Mutations in an antibody Fv designed against archaeal ribonuclease P protein component 4

The target was archaeal ribonuclease P protein component 4, with the sequence: MTRRQKKKWIKEIARQQIERLFELAEMVSRTRPLLSDRYIHLAKRIGMRNRVRIPTHLKRRMCKHCGKYLIPGRTCRVRLNGTCVVVTCLACNKQTRYPYYRRQNPPNDRIKHQNRTP

The starting Fv, numbered sequentially along each chain, was: VH: EVQLVQSGAEVKKPGESLKISCKGSGYTFTNYDIGWVRQMPGKGLEWMGDIHLELDIITYSEKFKVQVTISADKSISTAYLQWSSLKASDTAMYYCARADSPFADDDEEREFYWGQGTLVTVSS VL: DIVMTQTPLSLSVTPGQPASISCRSSQSLVDDDGDTNLHWYLQKPGQSPQLLIYKASNRASGVPDRFSGSGSGTDFTLKISRVEAEDVGVYYCSQSLSWPITFGQGTKVEIK

The predicted pose of the binder on its target:
Amino acid sequence: MTRRQKKKWIKEIARQQIERLFELAEMVSRTRPLLSDRYIHLAKRIGMRNRVRIPTHLKRRMCKHCGKYLIPGRTCRVRLNGTCVVVTCLACNKQTRYPYYRRQNPPNDRIKHQNRTP
Amino acid sequence: EVQLVQSGAEVKKPGESLKISCKGSGYTFTNYDIGWVRQMPGKGLEWMGDIHLELDIITYSEKFKVQVTISADKSISTAYLQWSSLKASDTAMYYCARADSPFADDDEEREFYWGQGTLVTVSS
Amino acid sequence: DIVMTQTPLSLSVTPGQPASISCRSSQSLVDDDGDTNLHWYLQKPGQSPQLLIYKASNRASGVPDRFSGSGSGTDFTLKISRVEAEDVGVYYCSQSLSWPITFGQGTKVEIK
Repeated sequence: MTRRQKKKWIKEIARQQIERLFELAEMVSRTRPLLSDRYIHLAKRIGMRNRVRIPTHLKRRMCKHCGKYLIPGRTCRVRLNGTCVVVTCLACNKQTRYPYYRRQNPPNDRIKHQNRTP
Repeated sequence: EVQLVQSGAEVKKPGESLKISCKGSGYTFTNYDIGWVRQMPGKGLEWMGDIHLELDIITYSEKFKVQVTISADKSISTAYLQWSSLKASDTAMYYCARADSPFADDDEEREFYWGQGTLVTVSS
Repeated sequence: DIVMTQTPLSLSVTPGQPASISCRSSQSLVDDDGDTNLHWYLQKPGQSPQLLIYKASNRASGVPDRFSGSGSGTDFTLKISRVEAEDVGVYYCSQSLSWPITFGQGTKVEIK
């Protein structure tokens, strides 16, 4: 097994662990929010150490400024502003803007759906 | 100060089990790989395997894959090398070493630290 | 497996004289990043191995500048410009390009 093959193997395992940690963070997000934030911290750490990028759709579930797991209506506020989705983290009050494309890049369904449902 | 401290010398009989340890201190244990190296009396160095501690990825030499088990307890910063049934031919010095990561570059610390060795003697 | 071949296997040197150890690999040790995965270790009598040179030519921390490494591809050389009594021991080259990690047979350096 070459260094290239070993790097590829390690990155695949790291990617799987990152995905698992985001699943765990979601599962405990309402009952154990501090634990949810710890899972996100660990996922970021694994990505940095193993040179694996966190997928964009998972990245949008966390505040890029303070690292808190984002739950619309609880830890963040989501608003539409013309052509953008504006997410305000309620822990640090900083905003992140995402382009809203009518047919190509739908908003994060979890954020949008949670804000609009009952 | 970075240190790798191995368990003490062992005298065993053929067929007995053995688990030797390598405790790391002075650094974040899971940030580095731990490798195991055998040196038979009067002979050179042989790589046995290594463990990626953060993800528990273990790579064995084919020569040793069936003969030993590599493991770790991250809560006590300790790596292990284990035999289920020792042979006289397992008589050797065994080193653990903190190995370079596959992702290491010139800007990262590249010090290779070796444990003091564990002499294992297997005789009837 | 990548075979590492050292020459000579034994070397007797007068103090203050230069010494040179050769290491040859059965295939190129250059990886996709352009790094050469060849390292040199010294095992002094009764001690654990210690890193001298990494990636063919880089001295490890605390290693005197009388030690230098050179070479590329499959042919490598460790040079000691002036051998001192503390340099006695067995020198090993090693490759980390491919698993299993492999070592040369060792070169025993002793003082005349």

All structures and binding outcomes described here were computational predictions, not measurements.

In a word, the prediction for heavy-chain H52->Y + light-chain N37->W was better. Y52 kept the histidine's contact with target I10 and hydrogen bond to target N50, and also packed against N50. W37 lay against target R3, which the asparagine had only grazed. The added packing may have outweighed a lost salt bridge between light-chain D33 and target K7, although neither mutation was tested alone. This design became the parent sequence.

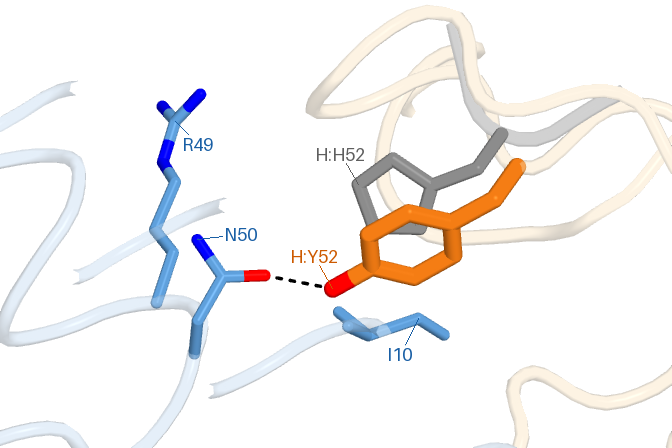
Heavy-chain H52->Y with target I10, R49 and N50, the old side chain in gray, the new one in orange and target residues in blue. Throughout, dashed lines are the polar contacts of just the one model drawn; some don't hold up in repeat predictions, and the text doesn't count them.

With light-chain W99->D, predicted binding suffered. The tryptophan had rested against target T2, R3 and K6. Aspartate kept the backbone hydrogen bond to target M1 and formed a salt bridge with K6, but the packing disappeared, as did the contacts of heavy-chain T59 and P102 with K6. A complementary charge apparently could not replace the aromatic surface.

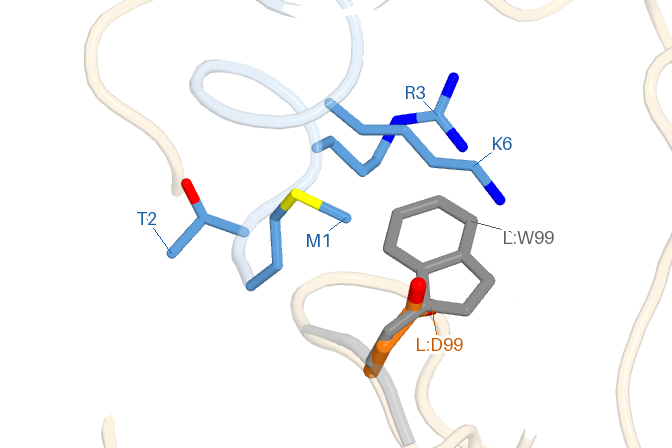
Light-chain W99->D with target M1, T2, R3 and K6.

Compared with the parent sequence, heavy-chain Y52->H + F103->W was predicted to reduce affinity. The restored histidine touched target I10 but no longer engaged target N50. W103 retained the phenylalanine's contacts with target K7, I10 and K11 and reached N50, but lost the backbone hydrogen bond to target R51. Either mutation could have been responsible.

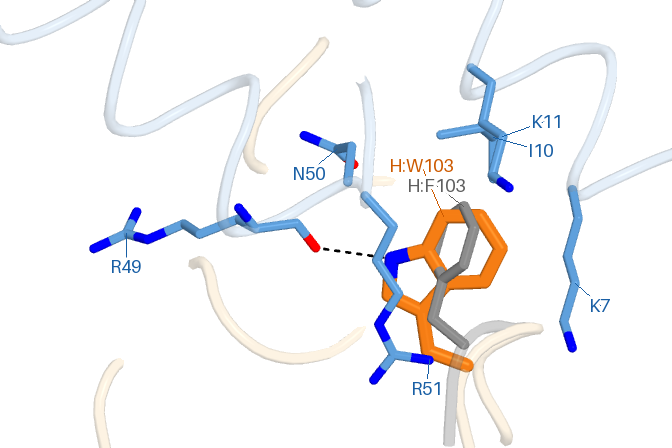
Heavy-chain F103->W with target K7, I10, K11, R49, N50 and R51.

Heavy-chain I57->V made no appreciable difference to modelled complex formation. Valine, one carbon smaller, stayed against target W9 and I13 while losing target I10, suggesting that this contact was dispensable. The parent sequence kept I57.

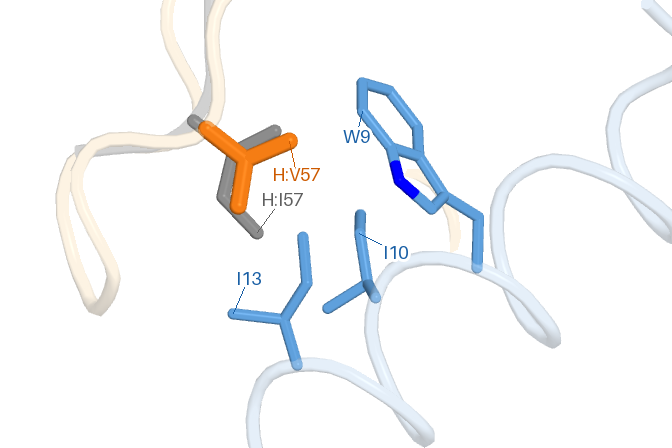
Heavy-chain I57->V with target W9, I10 and I13.

The computed verdict on heavy-chain I57->K + T59->Q was far worse. In the parent sequence, I57 covered target W9, I10 and I13, and T59 hydrogen-bonded to target K6. The mutant could not be placed reliably on the target, so its contacts were unknown. Lysine would plausibly be unwelcome on a hydrophobic patch of a strongly basic helix, but its effect was not separated from that of the glutamine.

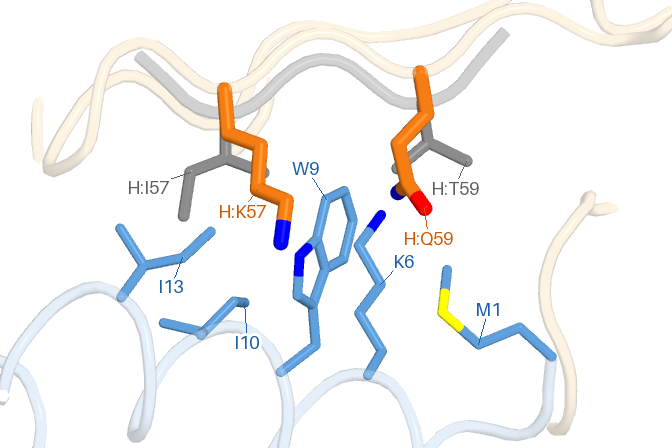
Heavy-chain I57->K + T59->Q, laid onto the pose of the parent sequence, with target M1, K6, W9, I10 and I13.

With light-chain S96->D, predicted binding was essentially unaffected. Aspartate preserved the backbone hydrogen bond to target R3 and added a salt bridge to it. The cost of removing water from the charges may have offset their attraction. The mutation was not retained.

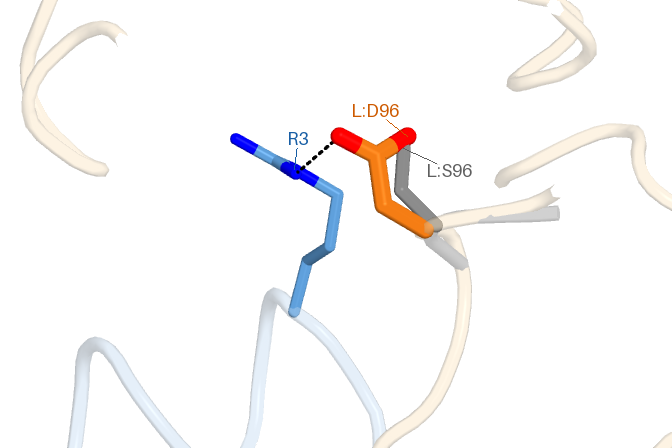
Light-chain S96->D with target R3.

Heavy-chain P102->L + light-chain W99->I was expected to lower affinity relative to the parent sequence. L102 remained against target K6 and exchanged packing with target I10 for K7. I99 contacted only target M1, giving up T2, R3 and K6, while light-chain S96 and S98 lost their hydrogen bonds to the target. As with aspartate at light-chain position 99, removal of the ring was a possible cause.

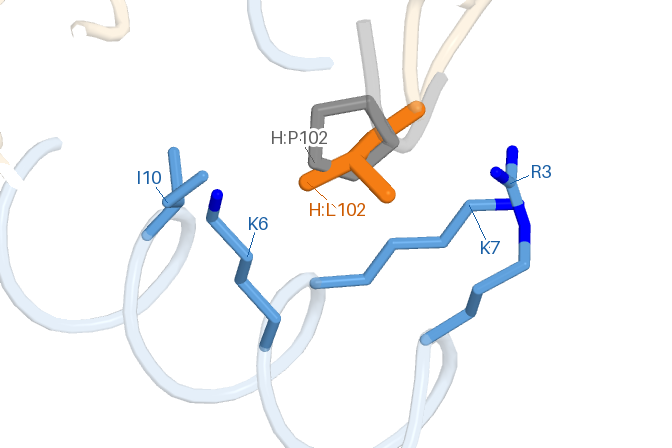
Heavy-chain P102->L with target R3, K6, K7 and I10.

For heavy-chain P102->L + F103->P + E109->P, the modelled consequence for complex formation was a loss. L102 added packing with target R3 but lacked the backbone hydrogen bond to target K7. P103 touched target I10 and N50, without the phenylalanine's contacts to K7 and K11 or its backbone hydrogen bond to R51. Heavy-chain position 109 made no persistent contact before or after. Proline's small ring and missing amide hydrogen may have suited position 103 poorly, although that mutation was not isolated.

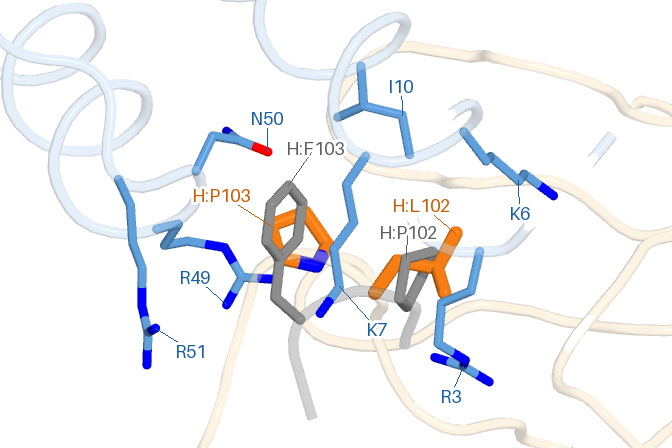
Heavy-chain P102->L + F103->P with target R3, K6, K7, I10, R49, N50 and R51.

Summed up briefly, heavy-chain D100->P + P102->L + light-chain W99->F was predicted to be better. P100 gave up the aspartate's marginal contact with target R3, and L102 lay against target R3, K6 and K7, where proline had met K6 and I10. F99 kept the backbone hydrogen bond to target M1 and packing with T2 and K6, exchanging R3 for M1. Because L102 had also appeared in two poorer designs, its context probably mattered: here both neighbouring interface rings were present, and P100 may have stiffened the loop. All three mutations entered the parent sequence.

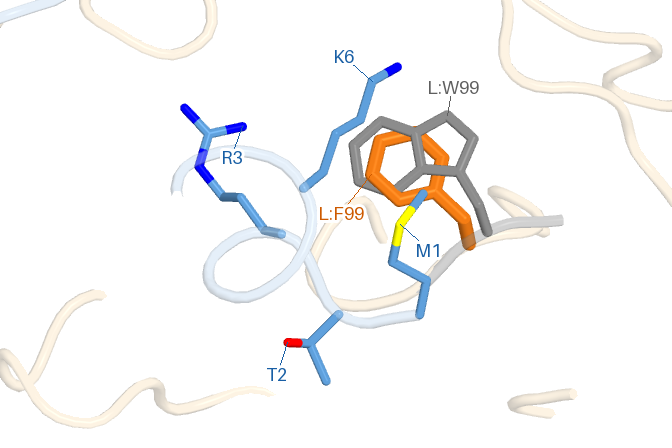
Light-chain W99->F with target M1, T2, R3 and K6.

In the case of heavy-chain A99->I + R110->Y + light-chain S98->Y, computed binding weakened. Y98 settled against target T2, which serine had only brushed, and light-chain F99 shifted from target T2 to R3. Neither heavy-chain position contacted the target consistently before or after mutation, and the contacts did not explain the decline.

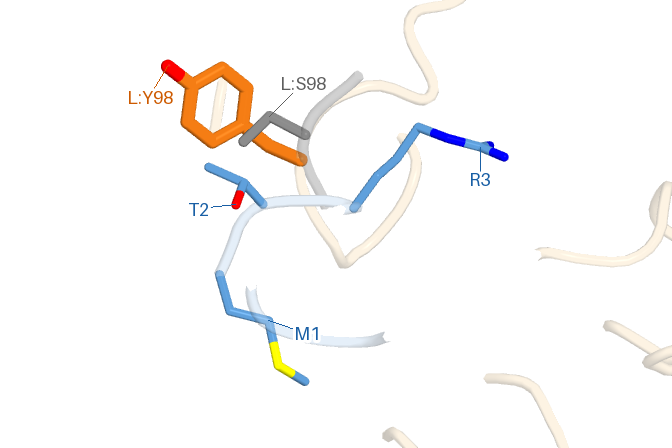
Light-chain S98->Y with target M1, T2 and R3.

Against the parent sequence, heavy-chain L55->I + S101->L + light-chain F99->V was predicted to reduce affinity greatly. Previously, L55 had contacted target A14 and I46, S101 had skimmed target R3, and F99 had covered target M1, T2 and K6. No dependable model of the mutant complex emerged. Loss of the light-chain ring fitted the earlier pattern, but altered branching at heavy-chain position 55 or added bulk at 101 could also have contributed.

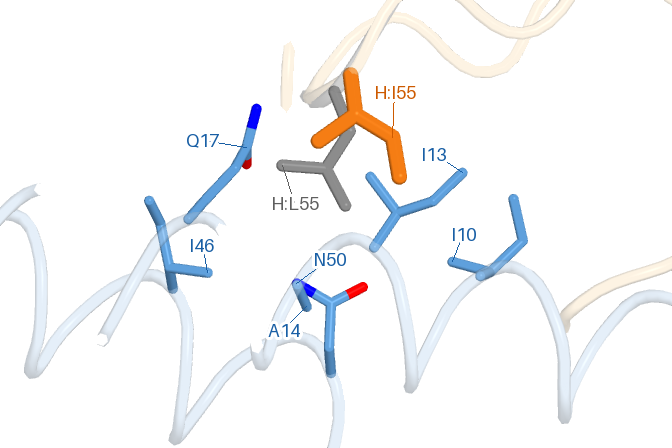
Heavy-chain L55->I with target I10, I13, A14, Q17, I46 and N50.

Heavy-chain N31->A + I57->V had little consequence for predicted complex formation. Alanine, like the asparagine, made only glancing contact with target R49, and V57 maintained the isoleucine's contacts with target W9, I10 and I13. Heavy-chain E54 gained a salt bridge to target R45 and packing with I46, without evident benefit. Neither mutation was carried forward.

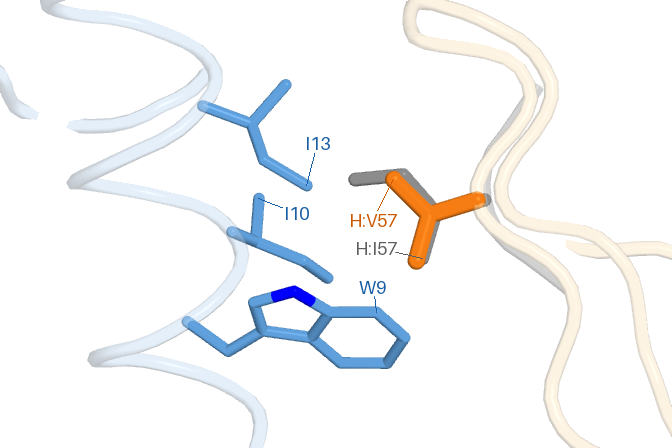
Heavy-chain I57->V with target W9, I10 and I13.

In a word, the prediction for light-chain S98->Y alone was neutral. Tyrosine replaced faint contacts with target M1 and T2 by packing against T2, and was not adopted. This result suggested that the earlier decline with Y98 had involved heavy-chain A99->I, R110->Y or both, perhaps through the shape of their loop.

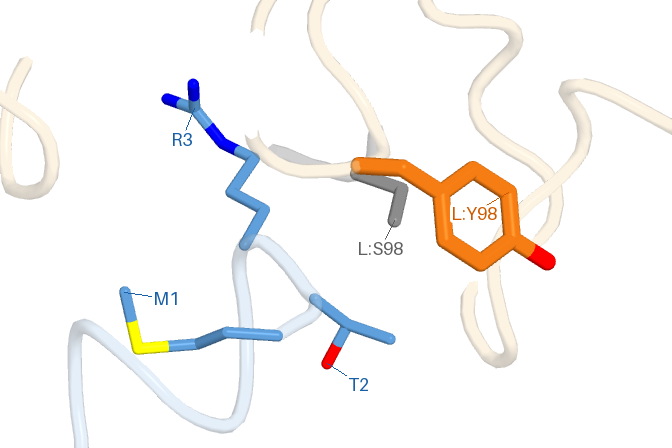
Light-chain S98->Y with target M1, T2 and R3.

With heavy-chain Y52->V, modelled binding improved. Valine gave up the tyrosine's packing and hydrogen bond with target N50 and only grazed target K6 and I10. Its heavy-chain neighbours, however, gained contacts: E54 with target I46, L55 with target Q17 and L102 with target I10. The smaller side chain may have let them settle more closely against the target helices. V52 was incorporated into the parent sequence.

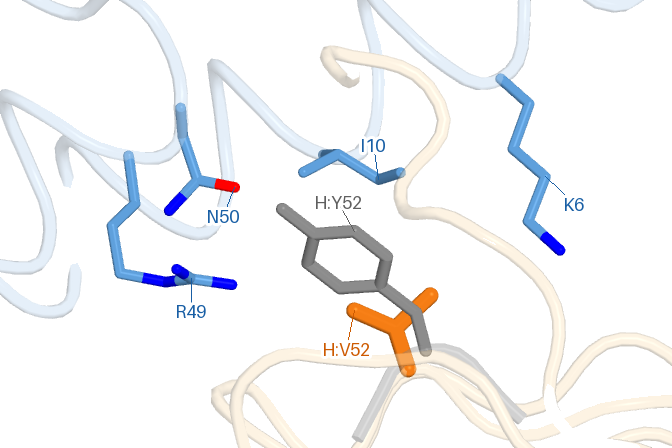
Heavy-chain Y52->V with target K6, I10, R49 and N50.

Heavy-chain N31->A was expected to preserve the affinity of the parent sequence. In this background N31 packed against target R49 and formed backbone and side-chain hydrogen bonds with it, whereas alanine scarcely reached it. A new hydrogen bond from heavy-chain T30 to R49 may have compensated. N31 was retained.

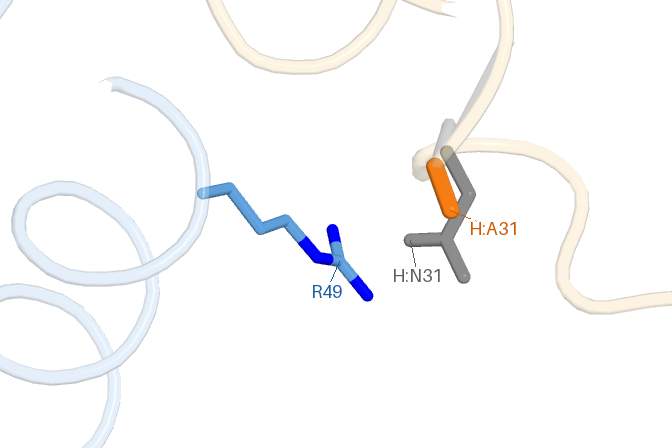
Heavy-chain N31->A with target R49.

The best design carried heavy-chain H52->V + D100->P + P102->L and light-chain N37->W + W99->F. It was predicted to bind far better than the starting Fv, with a confidently modelled interface. Its sequence was: VH: EVQLVQSGAEVKKPGESLKISCKGSGYTFTNYDIGWVRQMPGKGLEWMGDIVLELDIITYSEKFKVQVTISADKSISTAYLQWSSLKASDTAMYYCARAPSLFADDDEEREFYWGQGTLVTVSS VL: DIVMTQTPLSLSVTPGQPASISCRSSQSLVDDDGDTWLHWYLQKPGQSPQLLIYKASNRASGVPDRFSGSGSGTDFTLKISRVEAEDVGVYYCSQSLSFPITFGQGTKVEIK

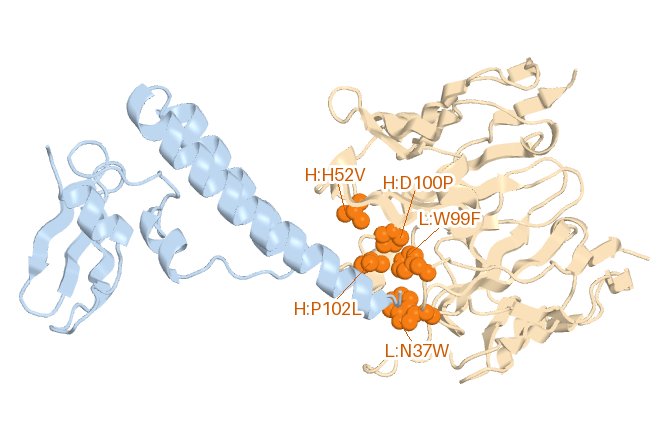
The whole final complex, with the target in pale blue, the binder in pale orange and side chains differing from the start as orange spheres.

Overall, the predictions favored hydrophobic coverage of the target's N-terminal segment and helix, including the aliphatic parts of its lysines and arginines. Light-chain position 99 was best served by an aromatic ring beside target M1 and K6. Light-chain W37 covered target R3, and heavy-chain L102 and F103 together covered target R3, K6, K7, I10 and K11, although W37 and L102, like heavy-chain P100, were favored only as members of combinations. Heavy-chain L55 and either isoleucine or valine at position 57 matched the patch around target W9, I13, A14 and I46, while heavy-chain position 52 did better with compact valine than with tyrosine.

Around this core, the favored model paired acidic residues with the basic target: heavy-chain D50, E54 and E109 with target K6, R49 and R3, respectively, and light-chain D32 with target R4. An extra salt bridge from light-chain position 96 or extra packing from 98 brought no predicted gain, and the side chain of heavy-chain N31 was dispensable. The predictions disfavored every design lacking an aromatic residue at light-chain position 99. On the evidence of combined mutations only, they also argued against replacing heavy-chain F103 with tryptophan or proline, placing lysine at heavy-chain position 57, and introducing heavy-chain A99->I + R110->Y.